# Mutating a minibinder against a Lentisphaerota carbohydrate-binding domain-containing protein

Target, a carbohydrate-binding domain-containing protein from Lentisphaerota: MKNYRIAHIEKDFIPSADFNAPVWKNIKPLIIDIWPWHKPEEPQVHYAEVKLLYSRINIYLRYLVKEKYILARTIVPQGKVHLDSCVEFFVSPNSNGYFNFEFNCIGSIHLGYRQDRNTGKFVDIEDIKGIKIATSLQKGKAIEEAIASPEEGYIVEYSVPLKLFAKYSECGIPEKETIWKANFYKCGDNLPNPSWGVWSNVITQTPDFHRPEFFGEIIFD

Starting minibinder: EKKWTEAEKKEAERLAQLMIDAVEGGEDLNRFQLNAHFLGISEDVLYLAMKLVYEKHPELDDSR

The two are predicted to dock like this:
Amino acid sequence: MKNYRIAHIEKDFIPSADFNAPVWKNIKPLIIDIWPWHKPEEPQVHYAEVKLLYSRINIYLRYLVKEKYILARTIVPQGKVHLDSCVEFFVSPNSNGYFNFEFNCIGSIHLGYRQDRNTGKFVDIEDIKGIKIATSLQKGKAIEEAIASPEEGYIVEYSVPLKLFAKYSECGIPEKETIWKANFYKCGDNLPNPSWGVWSNVITQTPDFHRPEFFGEIIFD
Amino acid sequence: EKKWTEAEKKEAERLAQLMIDAVEGGEDLNRFQLNAHFLGISEDVLYLAMKLVYEKHPELDDSR
């Protein structure tokens, strides 16, 4: 079973999407490097990593992606960001359901709370507004056709108030040694040569990220 | 939860039907949303319209 320990920080910070932000310097990444369904001859994605931190108030995520092309047509909440260059965090604080945090490379968010692929609801727009989002690409600027990705890659970084998880899942605020079930994904269905990467392996015939039974563990250190 | 005005609900319902019609006609939903945003439709109304689309047609919420 895949697991990742989320380091604790005392002082909250504003996501910056800075490649050299000191707060992330010594944090071990997890790697999105499993391609369960198909690895094209010419890979679209070269590298995808995630770092996580948490404080008393927030969980923080930082993705670094190196891929051949980027695309981002979605600029408003709840669009189909999975068609764009997209990074994802699916997380079950408990057995009541899971959140699907999905972000394209310019910071547009699709976020629900679900029991399965077909059953769930959008997270309320006012709760989404509490998520602080930064991107190394110009935030909110559409990339209407696929273009070459920067050689250094791009960053999507965000913070989520821990109270958001408690509101929807009726979980406690996580503390040291709390364990949540989670997976991390990389996709982009409209990219040239699309592929679907996972952190914890998914055993299905076709790409399907909505599989809590395949989630790994994230452990609040 | 956000309390929606009647004007917001009416506009969102109109947009949701336009989105459904566009998808049935083969149009890219992301392109529709982008165009609507550039025409000045508020982010809150677009959120509600998307919510209504997915409530009526859950199969369109096809994230992997």
């Amino acid at each position: 079973m895949k697991n990742y320990r989320i380091a604790h920080i005392e002082k909250d910070f504003i996501p910056s999407a800075d490649f050299n932000a000191p707060v992330w310097k010594n944090i071990k990444p997890l790697i999105i490097d499993i391609w369960p369904w198909h690895k094209p001859e010419e890979p679209q994605v070269h590298y995808a990593e995630v770092k996580l931190l948490y404080s008393r108030i927030n969980i923080y995520l930082r993705y670094l992606v190196k891929e051949k092309y980027i695309l981002a047509r979605t600029i408003v909440p709840q669009g189909k960001v999975h068609l764009d260059s997209c990074v994802e965090f699916f997380v079950s604080p408990n057995s009541n359901g899971y959140f699907n945090f999905e972000f394209n490379c310019i910071g547009s968010i699709h976020l629900g709370y679900r029991q399965d692929r077909n059953t769930g609801k959008f997270v309320d727009i006012e709760d989404i507004k509490g998520i602080k989002i930064a991107t190394s690409l110009q935030k909110g600027k559409a990339i209407e056709e696929a273009i070459a990705s920067p050689e250094e890659g791009y960053i999507v970084e965000y913070s989520v108030p821990l109270k958001l998880f408690a509101k929807y899942s009726e979980c406690g605020i996580p503390e040291k040694e709390t364990i949540w079930k989670a997976n991390f994904y990389k996709c982009g269905d409209n990219l040239p040569n699309p592929s679907w990467g996972v952190w914890s392996n998914v055993i299905t015939q076709t790409p399907d990220f909505h599989r809590p039974e395949f989630f790994g563990e994230i452990i609040f250190d | 939860e956000k309390k929606w005005t009647e004007a917001e609900k009416k506009e969102a319902e109109r947009l949701a039907q336009l989105m459904i019609d566009a998808v049935e006609g083969g149009e890219d939903l992301n392109r529709f949303q982008l165009n609507a945003h550039f025409l000045g439709i508020s982010e809150d109304v677009l959120y509600l319209a998307m919510k209504l689309v997915y409530e009526k047609h859950p199969e369109l919420d096809d994230s992997r």

All structures here were computed, and every binding outcome was judged from those models rather than measured.

## Tyrosine 47 to histidine

The first variant changed tyrosine 47 to histidine in the binder's third helix, and predicted affinity fell sharply. The tyrosine had rested against the target's Gln78, Phe122 and Ile125 and formed a hydrogen bond with the backbone of Val123. With histidine, no reliable bound structure emerged. A smaller, more polar ring may have been unable to cover that partly hydrophobic patch while reaching the backbone. The starting design remained the running best.

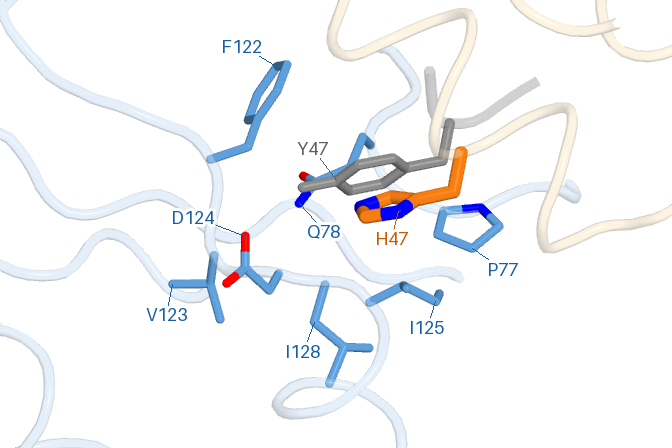
Tyrosine 47 to histidine near the target's Gln78, Phe122, Val123 and Ile125, with the old side chain gray, the new one orange and target residues blue. In every panel, a dashed line is a polar contact in that particular model; the discussion ignores those that don't recur across predictions.

## Lysine 2 to leucine

Changing lysine 2 to leucine, in the binder's N-terminal loop, was expected to hurt badly. The lysine had lain against the target's Ile125, a partner that would seem to suit leucine, yet this variant could not be placed on the target with confidence. Lysine's positive charge may have mattered beside the target's acidic Asp124 and Glu126, although it had formed no salt bridge with them. Lysine stayed.

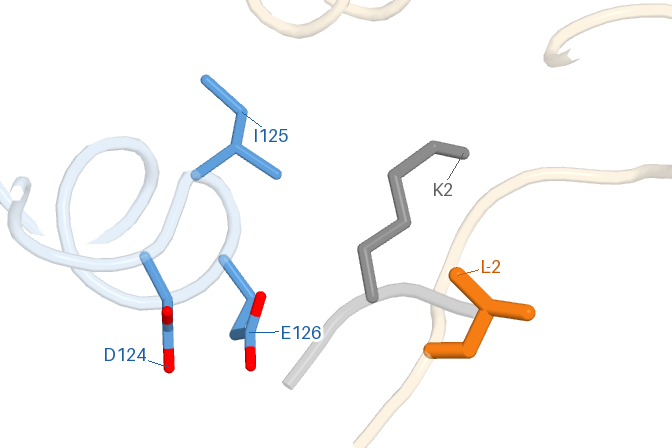
Lysine 2 to leucine beside the target's Asp124, Ile125 and Glu126.

## Arginine 64 to proline

At the binder's C-terminus, mutating arginine 64 to proline raised predicted affinity. The arginine had made a salt bridge with the target's Asp189, packed against Trp196 and Phe209, and hydrogen-bonded through its backbone to Arg117 and Phe209. Proline gave up the salt bridge and the bond to Phe209 but kept the bond to Arg117, and its ring nestled against His82, Trp196, Pro207 and Phe209.

A compact, rigid ring plausibly suited these aromatic surroundings better than a long charged chain. The gain came even though the binder's Asp61 lost a salt bridge to the target's Arg114, and its Ser63 a hydrogen bond to the target's His210. This variant became the running best, and Pro64 was carried forward.

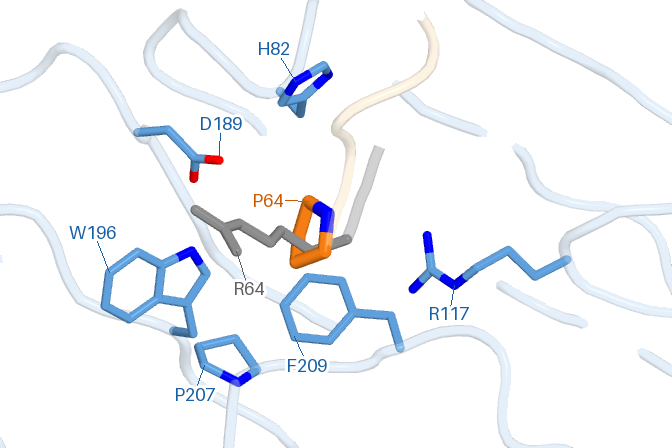
Arginine 64 to proline among the target's His82, Arg117, Asp189, Trp196, Pro207 and Phe209.

## Leucine 34 to phenylalanine

Predicted affinity held about level when the binder's second helix was mutated from leucine 34 to phenylalanine. Leucine had touched the target's Ile75, Ala142 and Glu144, and phenylalanine retained Ile75 and Glu144. Nearby, the binder's Asp28 and Arg31 lost their salt bridges to the target's Arg73 and Glu145, respectively. The site apparently tolerated a larger hydrophobic group without rewarding it, so leucine was kept.

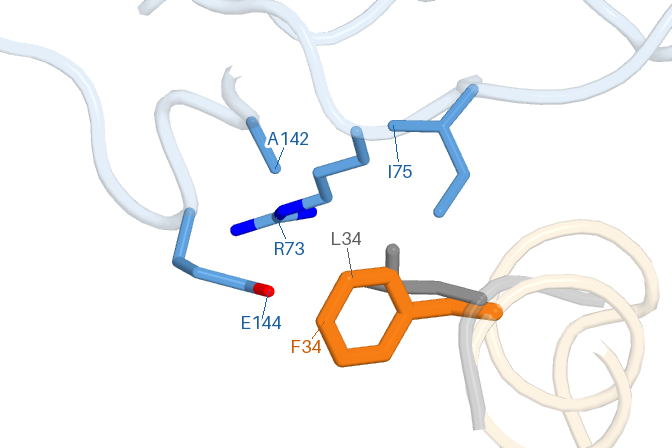
Leucine 34 to phenylalanine near the target's Ile75, Ala142 and Glu144.

## Tyrosine 47 to histidine, with Pro64 in place

The mutation of tyrosine 47 to histidine was next made on the running best, where it was expected to hurt severely. This time a bound model was available. Histidine still met the target's Gln78 and Ile125 but lost both Phe122 and the hydrogen bond to the Val123 backbone, consistent with a side chain too short for the site. The binder's Trp4 and Met50 also drew away from the target's Ile125 and Gln78. Polar contacts regained in the binder's C-terminal tail did not compensate, and the variant was dropped.

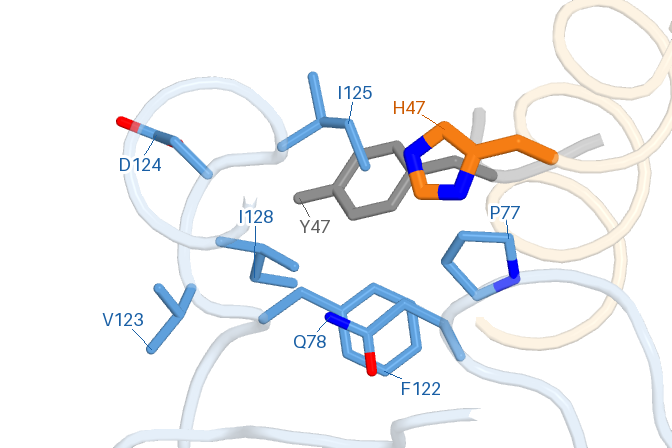
Tyrosine 47 to histidine with the target's Gln78, Phe122, Val123 and Ile125.

## Lysine 2 to histidine

With the binder's lysine 2 mutated to histidine, predicted affinity fell. Histidine preserved the contact with the target's Ile125 and added one with Glu126, while the binder's Trp4 and Met50 lost their packing on the target. Like leucine, histidine is shorter than lysine and usually uncharged, so both results suggested a preference for a long, positive side chain. The running best was unchanged.

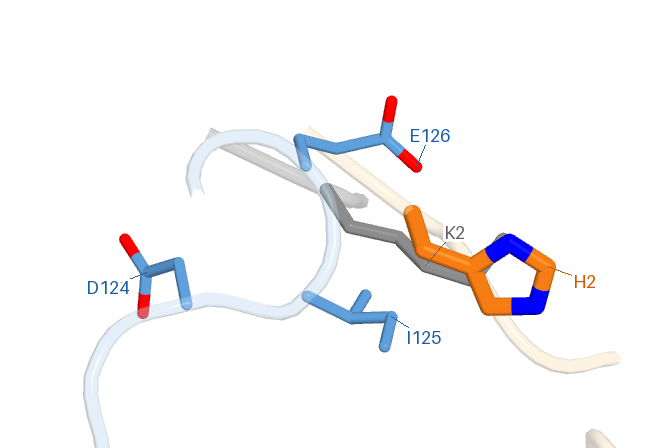
Lysine 2 to histidine next to the target's Asp124, Ile125 and Glu126.

## Tyrosine 47 to leucine

A steep drop in predicted affinity followed the mutation of the binder's tyrosine 47 to leucine. No trustworthy complex was obtained, so nothing could be said about leucine's contacts. Leucine is hydrophobic but has neither an aromatic ring nor a hydroxyl to offer the target's Val123 backbone. Taken with histidine, it implied that the site needed tyrosine's combination of reach, flat surface and hydrogen bonding. Tyrosine was retained.

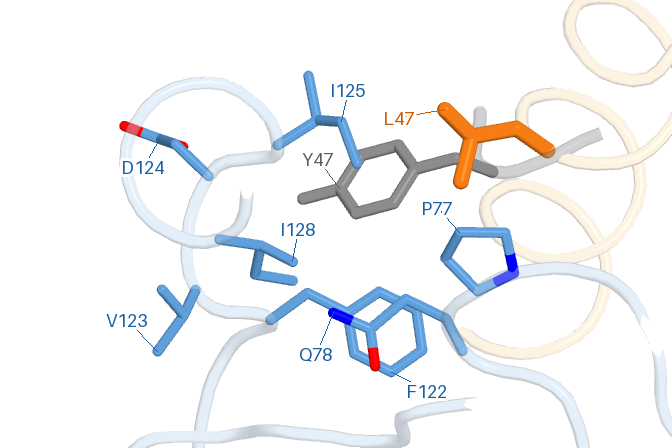
Tyrosine 47 to leucine near the target's Gln78, Phe122, Val123 and Ile125.

## Serine 63 to asparagine

In the binder's tail, serine 63 to asparagine was expected to hurt greatly. Serine had sat against the target's His82 while making a backbone hydrogen bond to Arg117, and asparagine kept only the His82 contact. Farther away, the binder's Tyr47 lost its bond to the target's Val123. The larger side chain may have displaced the tail and shifted the binder as a whole. It was not adopted.

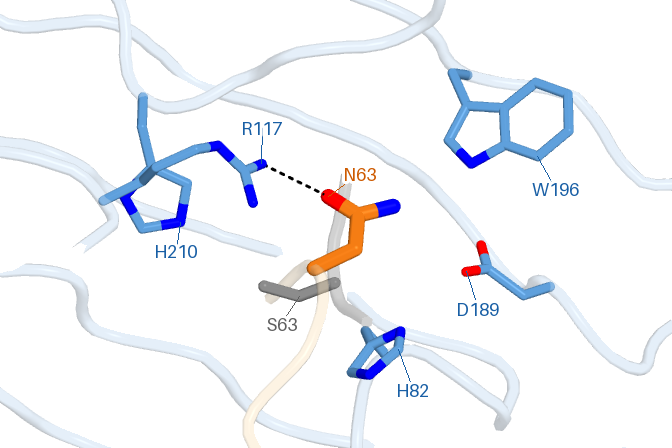
Serine 63 to asparagine near the target's His82, Arg117 and His210.

## Glutamate 1 to tyrosine

Mutating the binder's first residue, glutamate 1 to tyrosine, lowered predicted affinity. The glutamate had been close to the target's Asp124, a pairing of like charges. Tyrosine removed that repulsion and packed against Asp124 and Lys167, so the local contacts did not explain the decline. The binder's Trp4 and Met50 did lose touch with the target's Ile125 and Gln78, which may have contributed. Glutamate remained.

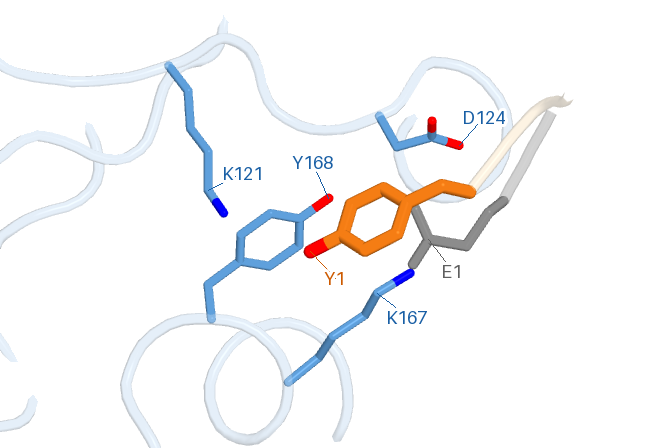
Glutamate 1 to tyrosine beside the target's Asp124 and Lys167.

## Aspartate 62 to glutamate

The next variant changed aspartate 62 to glutamate in the binder's tail and was expected to hurt. Aspartate had formed a salt bridge with the target's Lys80 and a hydrogen bond with His82. Glutamate lost the salt bridge and bonded to His82 only through its own backbone. The charge was the same, so the extra methylene probably carried the carboxylate out of position. The running best kept aspartate.

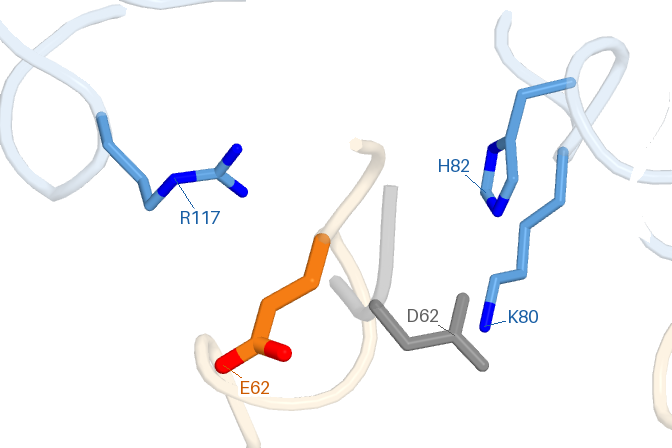
Aspartate 62 to glutamate with the target's Lys80 and His82.

## Serine 63 to aspartate

Predicted affinity declined when the binder was changed from serine 63 to aspartate. Aspartate preserved serine's contacts with the target's His82 and Arg117 and added a hydrogen bond to His210, but it also brought a negative charge close to Glu102. Repulsion may have played a part, though neutral asparagine had fared worse, making extra bulk the likelier shared cause. This variant was also set aside.

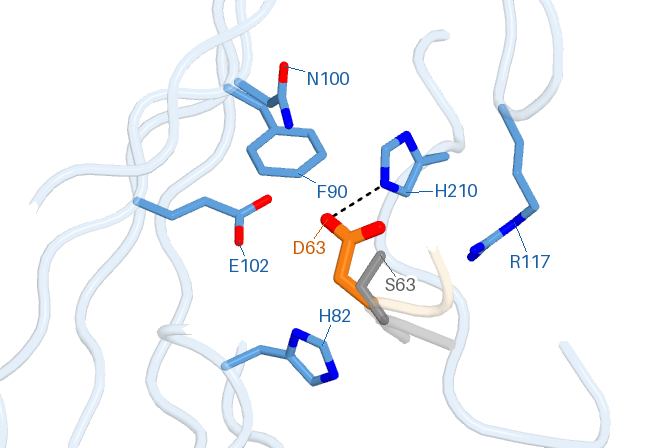
Serine 63 to aspartate among the target's His82, Glu102, Arg117 and His210.

## Serine 63 to glutamine

Lengthening the same binder residue, serine 63 to glutamine, sent predicted affinity far down. Glutamine kept the backbone bond to the target's Arg117 and hydrogen-bonded to Asn100, Glu102 and His110, but it no longer packed against His82. The binder's Asn30 and Met50 also lost packing on the target's Lys80 and Gln78. Every larger residue tried here had done worse, suggesting that fit mattered more than added hydrogen bonds. Serine stayed.

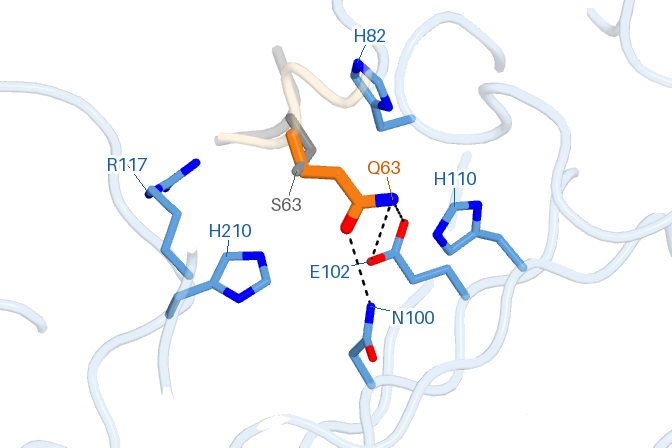
Serine 63 to glutamine near the target's His82, Asn100, Glu102, His110 and Arg117.

## Glutamate 43 to isoleucine

Glutamate 43 to isoleucine, in the binder's third helix, was expected neither to help nor to hurt appreciably. Glutamate had touched the target's Pro77, whereas isoleucine leaned on Ile75. The binder's Asp61 regained its salt bridge to the target's Arg114, but its Lys2 and Trp4 both left the target's Ile125. These and other small shifts may have cancelled out, and the mutation was not carried forward.

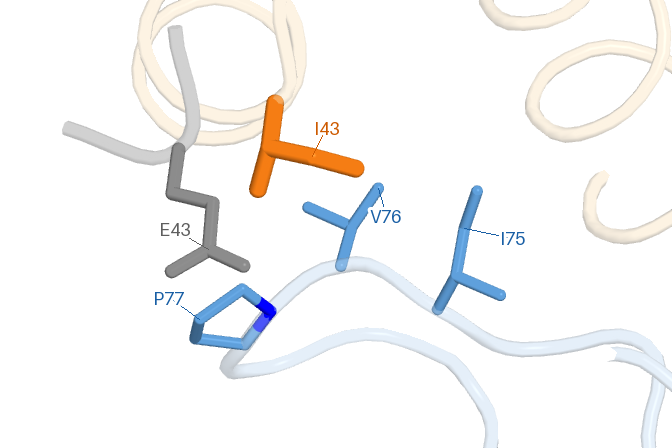
Glutamate 43 to isoleucine alongside the target's Ile75, Val76 and Pro77.

## Asparagine 30 to proline

Predicted affinity rose sharply on mutating asparagine 30 to proline, near the start of the binder's second helix. Asparagine had hydrogen-bonded to the target's Thr74 and to the backbone of Lys80. Proline made neither bond and only grazed Arg73, Thr74 and Leu83, so its own contacts did not account for the gain.

The third helix, however, settled differently. The binder's Leu46, Tyr47 and Met50 gained packing on the target's Pro77, Ile128 and Val76, respectively, though Tyr47 left the target's Phe122 and the binder's His37 left the target's Ile75. Proline often suits the first turn of a helix, and it may have steadied the fold or let the binder seat more snugly. This variant became the running best, carrying Pro30 and Pro64.

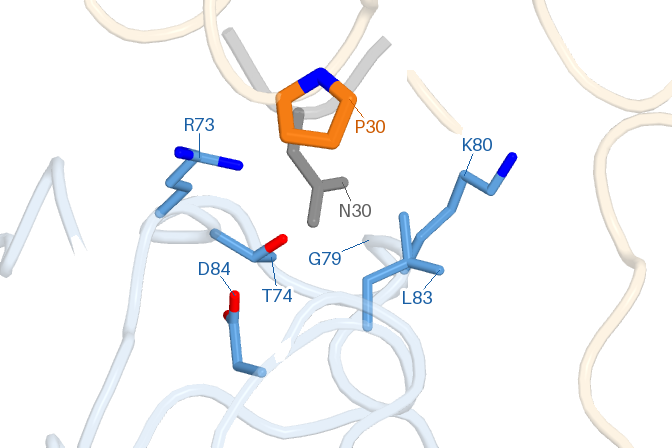
Asparagine 30 to proline near the target's Arg73, Thr74, Lys80 and Leu83.

## Leucine 18 to lysine

Changing leucine 18 to lysine in the binder's first helix left predicted affinity essentially unchanged. Neither side chain made a lasting contact with the target, which probably explained the indifference. The binder's Leu34 picked up a contact with the target's Arg73, to no evident benefit, and the running best stood.

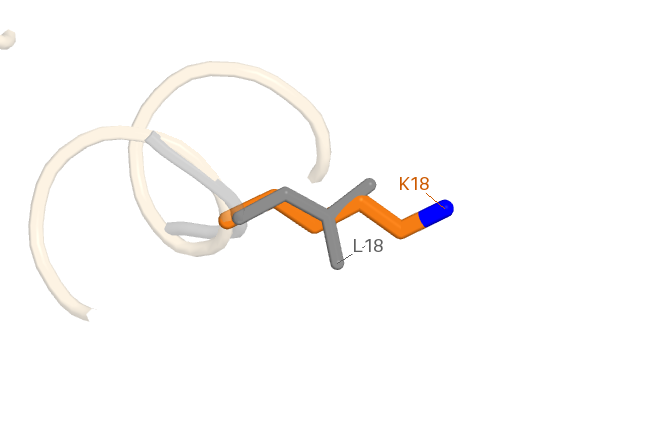
Leucine 18 to lysine, with no target residue near enough to be drawn.

## The resulting design

The best design overall combined arginine 64 to proline with asparagine 30 to proline. Its interface was modelled with confidence, and its predicted affinity was far above that of the starting design.

Final sequence: EKKWTEAEKKEAERLAQLMIDAVEGGEDLPRFQLNAHFLGISEDVLYLAMKLVYEKHPELDDSP

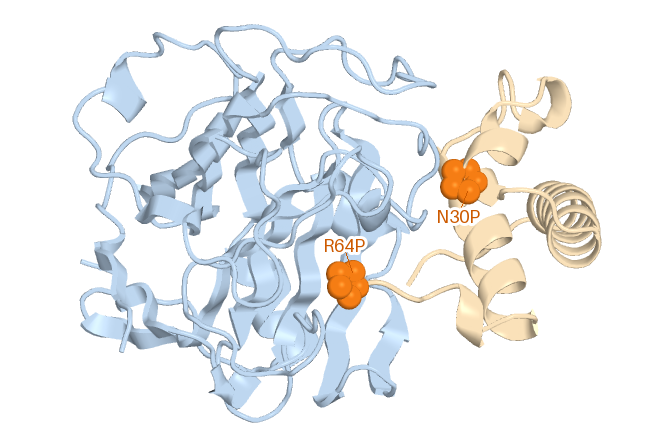
The whole final complex, with the target pale blue, the binder pale orange and the mutated side chains of Pro30 and Pro64 as orange spheres.

## What the predictions favored against this target

The predictions favored a binder anchored by its third helix and its C-terminal tail. In the helix, position 47 needed tyrosine, lying among the target's Pro77, Gln78, Ile125 and Ile128 and bonding to the Val123 backbone. The binder's Leu46, Met50 and Tyr54 added packing, though they were never mutated. In the tail, the models preferred a short acid at 62 for the target's Lys80 and His82, a small serine at 63, and proline at 64 against the target's Trp196 and Phe209.

Elsewhere on the binder, proline was strongly favored over asparagine at 30, apparently for indirect reasons, and lysine did best at 2. Positions 18, 34 and 43 each tolerated the substitution tried. The predictions argued against shrinking Tyr47, enlarging Asp62 or Ser63, replacing Lys2 with a shorter neutral residue, or putting tyrosine at position 1. New local contacts were a poor guide on their own, since several mutations that added them still lowered predicted affinity.